The target was a phosphopantetheine-binding protein from Hyphomicrobiales, or possibly one domain of it. Its site combined a helical surface, where hydrophobic side chains lay beside several glutamates, with an adjoining loop. The binder was a nanobody, numbered here sequentially along its chain rather than by an antibody scheme. All structures and binding outcomes came from computation, and none was measured.

Target sequence: MTENPKDKAKLVDEIIEVIAAEGMIDRSKVTPDATIESLDLKSVDIVMILTALEEKFNVYIPMDGSLQEARDVKTLIDAIADHIVKEREKN

Starting nanobody: QLQLVESGGGLVQAGGSMRLSCAASRNIWDFDVGWHRQAPGKQRELVAKIFETRTFYADSVKGRFTISRDNTKNTVYLQMNSLKVEDTAVYYCAAFDFDTMEKYWGQGTQVTVSS

Modelled complex:
Amino acid sequence: MTENPKDKAKLVDEIIEVIAAEGMIDRSKVTPDATIESLDLKSVDIVMILTALEEKFNVYIPMDGSLQEARDVKTLIDAIADHIVKEREKN
Amino acid sequence: QLQLVESGGGLVQAGGSMRLSCAASRNIWDFDVGWHRQAPGKQRELVAKIFETRTFYADSVKGRFTISRDNTKNTVYLQMNSLKVEDTAVYYCAAFDFDTMEKYWGQGTQVTVSS
Repeated sequence: MTENPKDKAKLVDEIIEVIAAEGMIDRSKVTPDATIESLDLKSVDIVMILTALEEKFNVYIPMDGSLQEARDVKTLIDAIADHIVKEREKN
Repeated sequence: QLQLVESGGGLVQAGGSMRLSCAASRNIWDFDVGWHRQAPGKQRELVAKIFETRTFYADSVKGRFTISRDNTKNTVYLQMNSLKVEDTAVYYCAAFDFDTMEKYWGQGTQVTVSS
């Protein structure tokens, strides 16, 4: 019943790749210490990142709850990853 | 403040088509807009959404439903083809303003698909 940590780590890595690609950010800058502000990510960039993730993982990702409250990159990535896992478990 | 009003719902035979409209009280070209539905005894689920030119569809409606918008009319449409009885639900329009982080909902329109 517990999630396999290696599967989540792979998901997190894929999410980082999308953030870098859609945000036009050097992947090396997408670190746990980075903030939404330090990466110069505007609200529109976040929406574009989320829509790309929805296409990649075939999961709807609403901007609410912990996603809406995230201010740092680690929190944002973790919230997205947890949401994708949760949505996949419903199927 | 943004107001959303759905229209176009009603009764339709299985295999038929129907077009829903979501009229906004002001310009929504910057909004992430979508259609959700809630069948009796079920949780509300996303049907389709549109942001700029990107669209997303639930697996259950891919190839049958098309979301589109007309920015000159502040209106988002859901074209529903090849309707099935399981598409019966109240359909809600929702819009997300990414500048203010606010989400707006309409009152819903009933779609009933008869066999």

The target's helices supplied E22, S43, V44, V47, M48, T51, A52, E54, E55 and Q68 to the site, and its loop supplied N58 to I61, M63 and D64. The nanobody met them with CDR2, CDR3 and several framework residues. Each mutant carried one or more swaps in the nanobody and was compared with the working design, the best one up to that point.

The swap K103M replaced a CDR3 lysine that had hydrogen-bonded to target Y60. The mutant was superior by the score and became the working design. The methionine lay against target D64, which binder F96 now also touched, while binder M101 lost contact with target M63. An uncharged, flexible chain may have fitted this edge of the loop more comfortably than lysine.

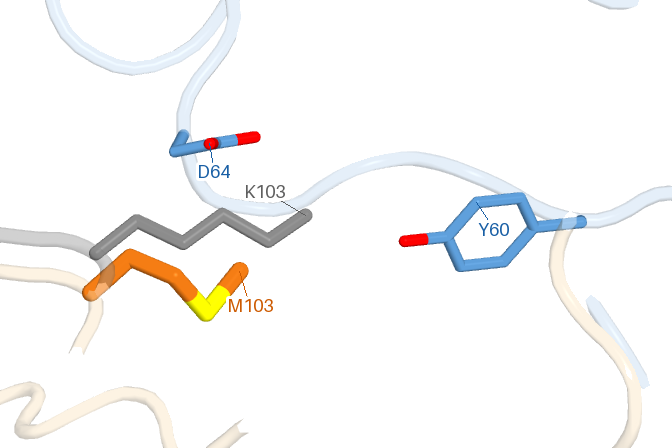
K103M is shown with the old side chain in gray, the new one in orange, and target Y60 and D64 in blue. Here and below, any dashes link polar atoms that lie close in one sampled model; the text goes by what most predictions agree on, which may be fewer bonds.

R54V+F96Y changed both contacting CDRs. In CDR2, R54 had formed salt bridges with target E22 and E55, hydrogen-bonded to target T51 and the backbone of M48, and rested against target T51, A52 and E55. In CDR3, F96 had touched target M63 and D64. The pair was predicted to be very harmful, and no reliable pose emerged. Valine lacks arginine's reach and charge, a plausible cause, although the tyrosine's added hydroxyl could also have contributed.

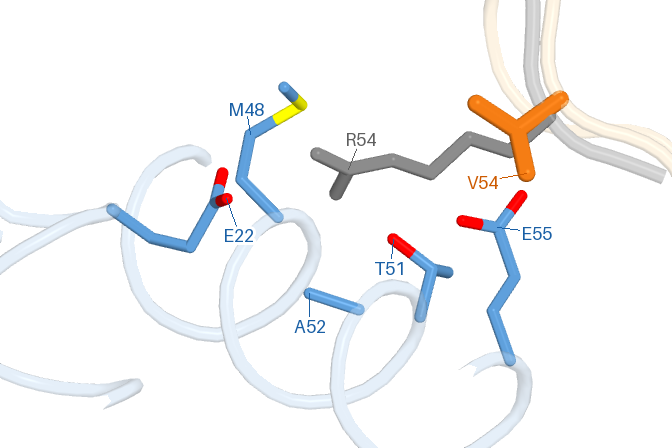
R54V is laid onto the earlier pose beside target E22, M48, T51 and E55.

F56R put a positive charge in place of a CDR2 ring that had lain across target E54, N58, V59 and Y60. This mutant was far inferior by the score and could not be placed on the target with confidence. Despite the nearby glutamate, this surface, where helix gives way to loop, seemed to need a flat nonpolar partner.

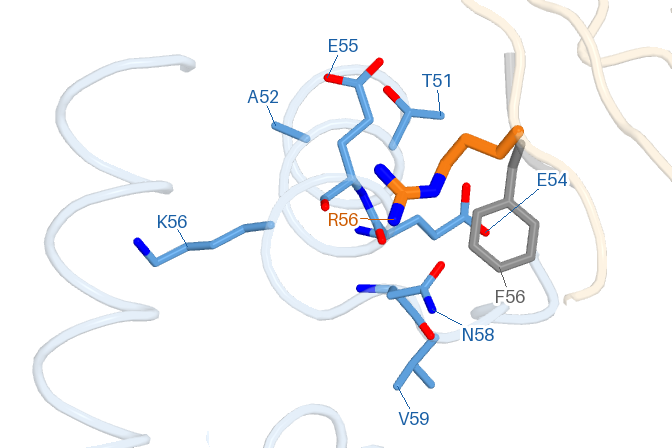
F56R is laid onto the earlier pose near target E54, E55, N58 and V59.

F56W offered the same patch, target E54 and N58 to Y60, a larger aromatic ring. It was predicted to be very harmful, leaving no dependable model of the complex. Aromatic character alone was apparently insufficient, perhaps because the indole was too bulky for the space that phenylalanine filled.

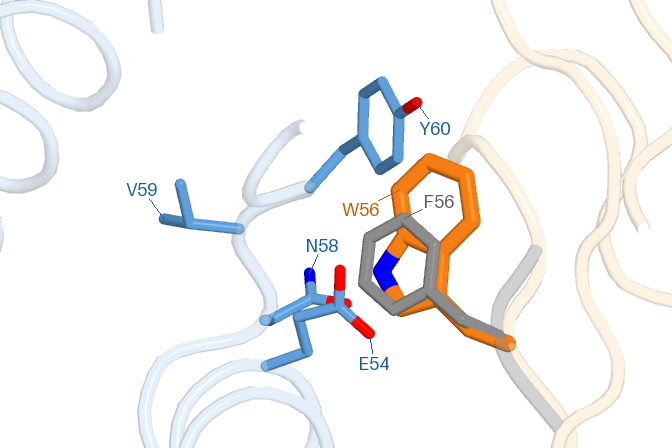
F56W is laid onto the earlier pose with target E54, N58, V59 and Y60.

In E52R+F98P, the CDR2 glutamate had only grazed target M48, while the CDR3 phenylalanine had touched target S43, V44 and V47 and hydrogen-bonded to S43 through its own backbone. The combination was predicted to be helpful, and both swaps were carried forward. Binder R52 brushed target V44 and M48, and the proline kept the backbone bond and both valine contacts. Binder F96 shifted from target D64 to V47, binder M101 regained target M63, and binder R54 lost its hydrogen bond to target T51. Proline may have stiffened CDR3, or removing a negative charge may have suited the acidic target, but the two effects could not be separated.

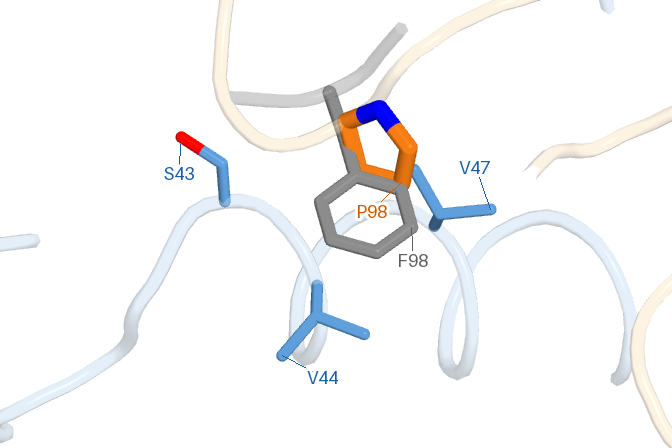
F98P is shown with target S43, V44 and V47.

W29A+R52N removed a CDR1 tryptophan that made no consistent target contact, along with the arginine that skimmed target V44 and M48. Superior by the score, this mutant became the working design. Binder A29 remained clear of the target, and N52 only just reached target M48. Elsewhere, binder M103 settled against target D64, and binder M101 left target M63. These small changes did not explain the gain or show which swap produced it.

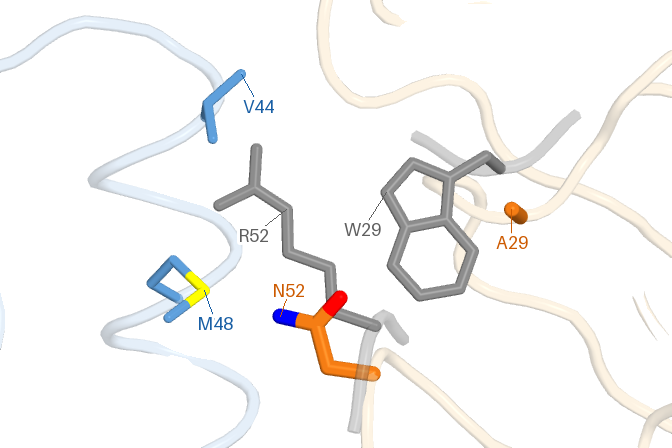
R52N and W29A are shown with target V44 and M48.

F56G+F96S took away two rings, the first from target E54 and N58 to Y60, the second from target V47, M63 and D64. The result was far inferior by the score, with no trustworthy pose. Glycine and serine offer almost no nonpolar surface, so packing was probably lost in both CDRs, though each swap's share was unknown.

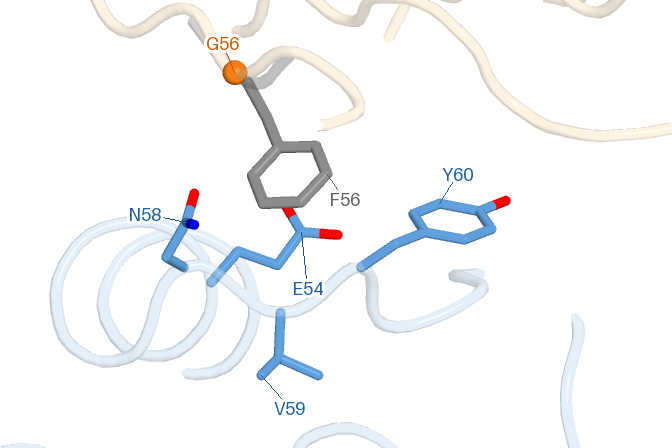
F56G is laid onto the earlier pose beside target E54, N58, V59 and Y60.

R54T+F96W exchanged the arginine that bridged target E22 and E55 and enlarged the ring over target V47, M63 and D64. Together the swaps were predicted to be very harmful, and the nanobody's placement became uncertain. Threonine can hydrogen-bond but is short and neutral, so the missing salt bridges were a likely cause. Crowding by tryptophan may have added to the loss.

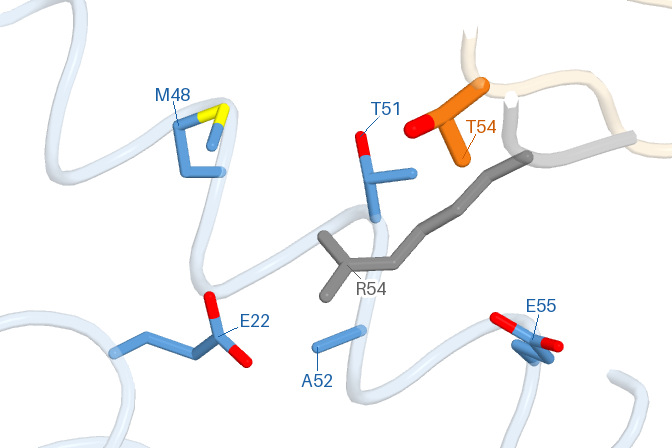
R54T is shown with target E22, M48, T51 and E55.

F96L changed only the CDR3 ring that met target V47, M63 and D64. It was predicted to be harmless but brought no gain, so the working design kept phenylalanine. Leucine retained just the contact with target M63. Meanwhile, binder M101 reached target V47, and binder P98 formed a backbone-to-backbone hydrogen bond with target V44. A smaller hydrophobic residue seemed adequate here, possibly because its neighbours compensated.

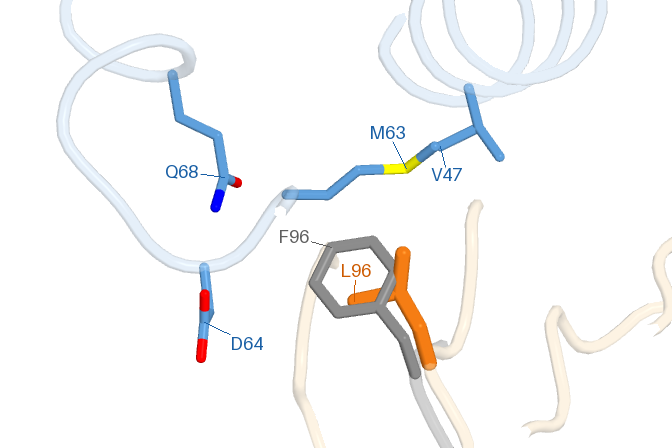
F96L is shown with target V47, M63, D64 and Q68.

R54N+F56N put small amides in place of the arginine that paired with target E22 and E55 and the ring that covered target E54 and N58 to Y60. By the score, the mutant was far inferior. It was modelled in a different pose, with binder N54 making no lasting contact and binder N56 resting on target M24. Losing both side chains probably left too little to hold CDR2 in its former place.

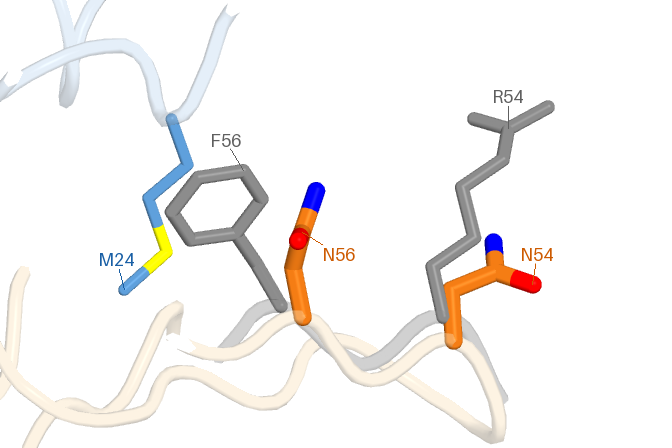
R54N+F56N is shown near target M24, with the old binder laid onto the new pose.

R54Q altered only the arginine, with its salt bridges to target E22 and E55 and its hydrogen bonds to target M48 and T51. The swap was predicted to be very harmful. Glutamine still leaned on target T51 but made none of those bonds, while binder M101 gained target M63 and binder M103 lost target D64. A fairly long polar chain apparently could not replace a charged group able to engage several partners at once.

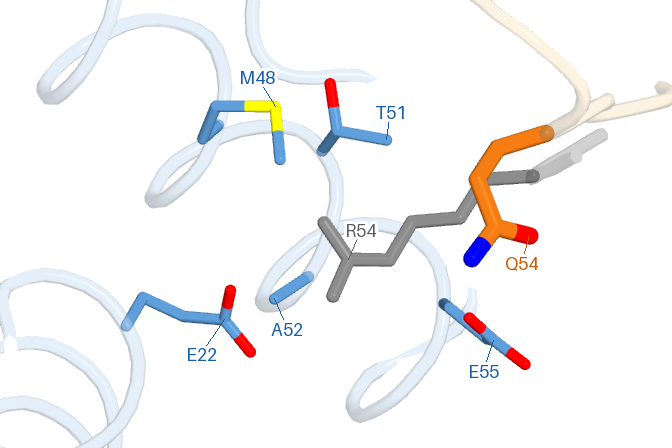
R54Q is shown among target E22, M48, T51, A52 and E55.

R54L substituted a hydrophobic chain for the same arginine, which had lain along target T51 and A52 as well as pairing with the glutamates. This mutant was far inferior by the score. Leucine preserved the packing on target T51 and A52 without any polar bonds, and the CDR3 contacts shifted as they had with glutamine. Much of arginine's value therefore seemed to lie in its charged, hydrogen-bonding tip.

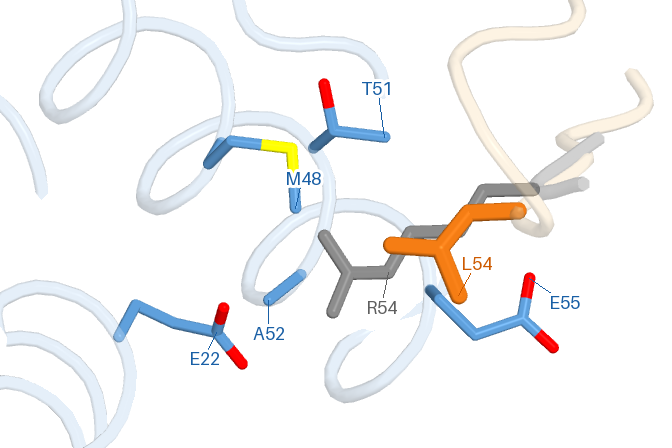
R54L is shown among target E22, M48, T51, A52 and E55.

P98V+M103K replaced the proline that contacted target S43, V44 and V47 and the methionine beside target D64. The pair was predicted to be harmful. Valine kept the proline's contacts, and lysine both touched target D64 and formed a salt bridge with it, but binder F96 lost target V47. A new salt bridge thus did not ensure improvement, perhaps because exposed charges are already well satisfied by water. The result agreed with the earlier preference for methionine, although losing proline's rigidity could also have mattered.

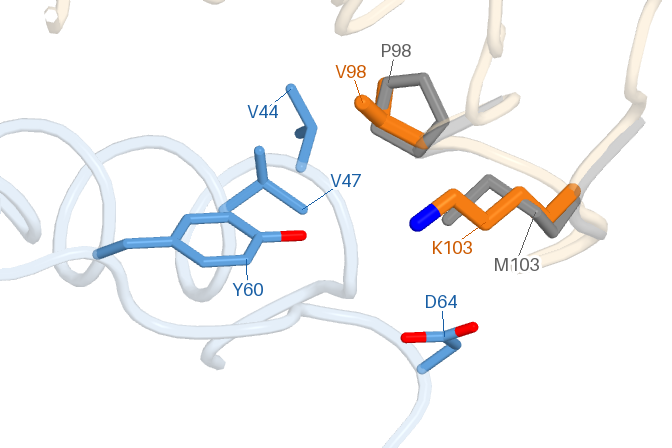
P98V+M103K is shown with target V44, V47, Y60 and D64.

F56L+P98S changed the ring spanning target E54 and N58 to Y60, together with the proline next to target S43, V44 and V47. The mutant was far inferior by the score and yielded no convincing pose. Leucine may have lacked the flat face needed at the target's loop, and serine may have loosened CDR3, but neither swap was tested alone.

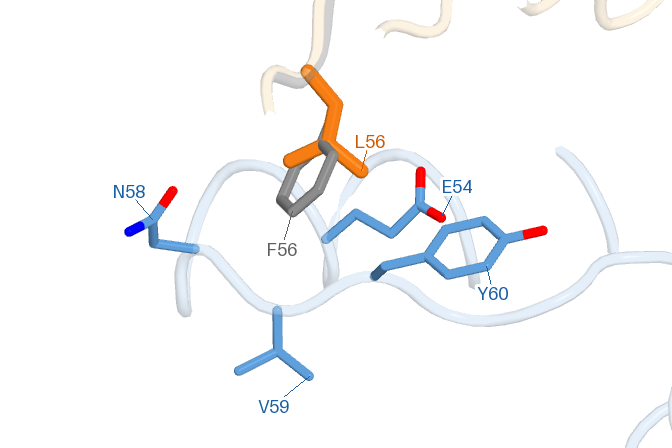
F56L is laid onto the earlier pose with target E54, N58, V59 and Y60.

F51R+Y57V replaced two CDR2 aromatics, the first seated on target V47, M48 and T51 and the second in marginal contact with target N58. The swaps were predicted to be very harmful, and no pose could be assigned with confidence. Placing a charge against a largely nonpolar helical patch was a plausible cause, though the tyrosine might also have supported the shape of CDR2.

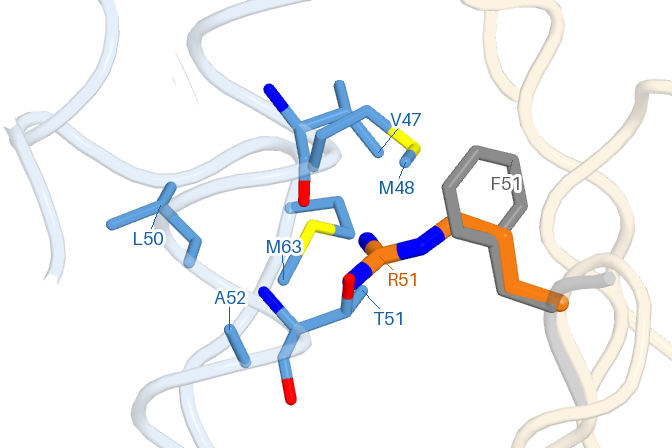
F51R is laid onto the earlier pose near target V47, M48, T51 and M63.

M103E introduced an acid where methionine had rested against target D64. It was inferior by the score. The glutamate made no persistent contact with the target, although binder M101 picked up target M63. Repulsion from the aspartate, together with the lost packing, was the likely reason.

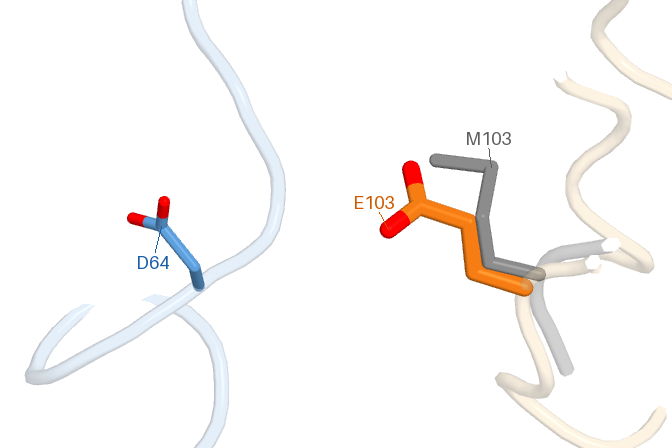
M103E is shown beside target D64.

F56R was then made in the current working design, where the phenylalanine still covered target E54, N58, V59 and Y60. As before, it was predicted to be very harmful and gave no reliable pose. The swaps adopted in the meantime had apparently not relieved the need for this ring.

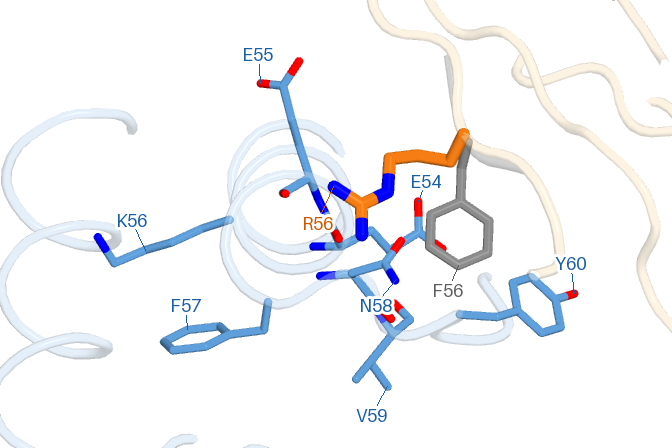
F56R is laid onto the earlier pose near target E54, E55, N58, V59 and Y60.

The best design overall was the one reached with W29A+R52N, which differed from the start by W29A+E52N+F98P+K103M. It was far superior to the starting nanobody by the score, and its interface was predicted with moderate confidence.

Final nanobody: QLQLVESGGGLVQAGGSMRLSCAASRNIADFDVGWHRQAPGKQRELVAKIFNTRTFYADSVKGRFTISRDNTKNTVYLQMNSLKVEDTAVYYCAAFDPDTMEMYWGQGTQVTVSS

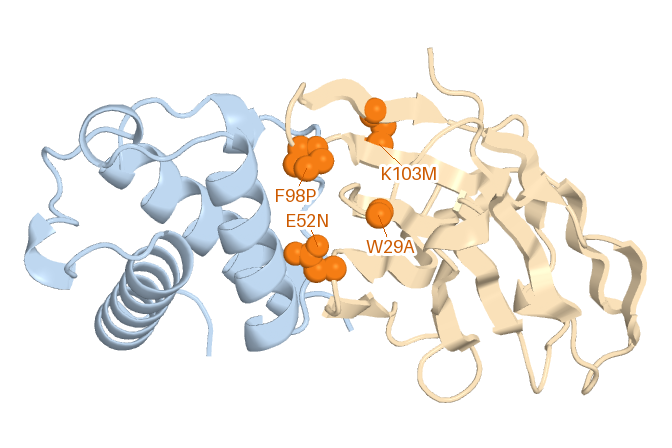
The final complex is shown with the target in pale blue, the binder in pale orange, and the side chains that differ from the start as orange spheres.

Against this target, the predictions favored a binder anchored through CDR2. They called for arginine at binder position 54, pairing with target E22 and E55 and hydrogen-bonding to the helix, and phenylalanine at position 56, lying across target E54 and N58 to Y60. Single swaps supported both preferences. Binder F51 on target V47, M48 and T51 also appeared worth keeping, though that evidence came from a double mutant. Other contacts went untested, including binder K49 with target E54, binder H36 and L46 with target Y60, and binder D59 and K62 with target N58.

In CDR3, the predictions favored nonpolar side chains: phenylalanine or leucine at position 96 against target M63, methionine at 103 beside target D64 and, less certainly, proline at 98 against target V44 and V47. Binder positions 29 and 52 needed no large side chain. The changes to avoid were a shorter, neutral residue at binder position 54, a charged or bulkier one at 56, and a charge of either sign at 103.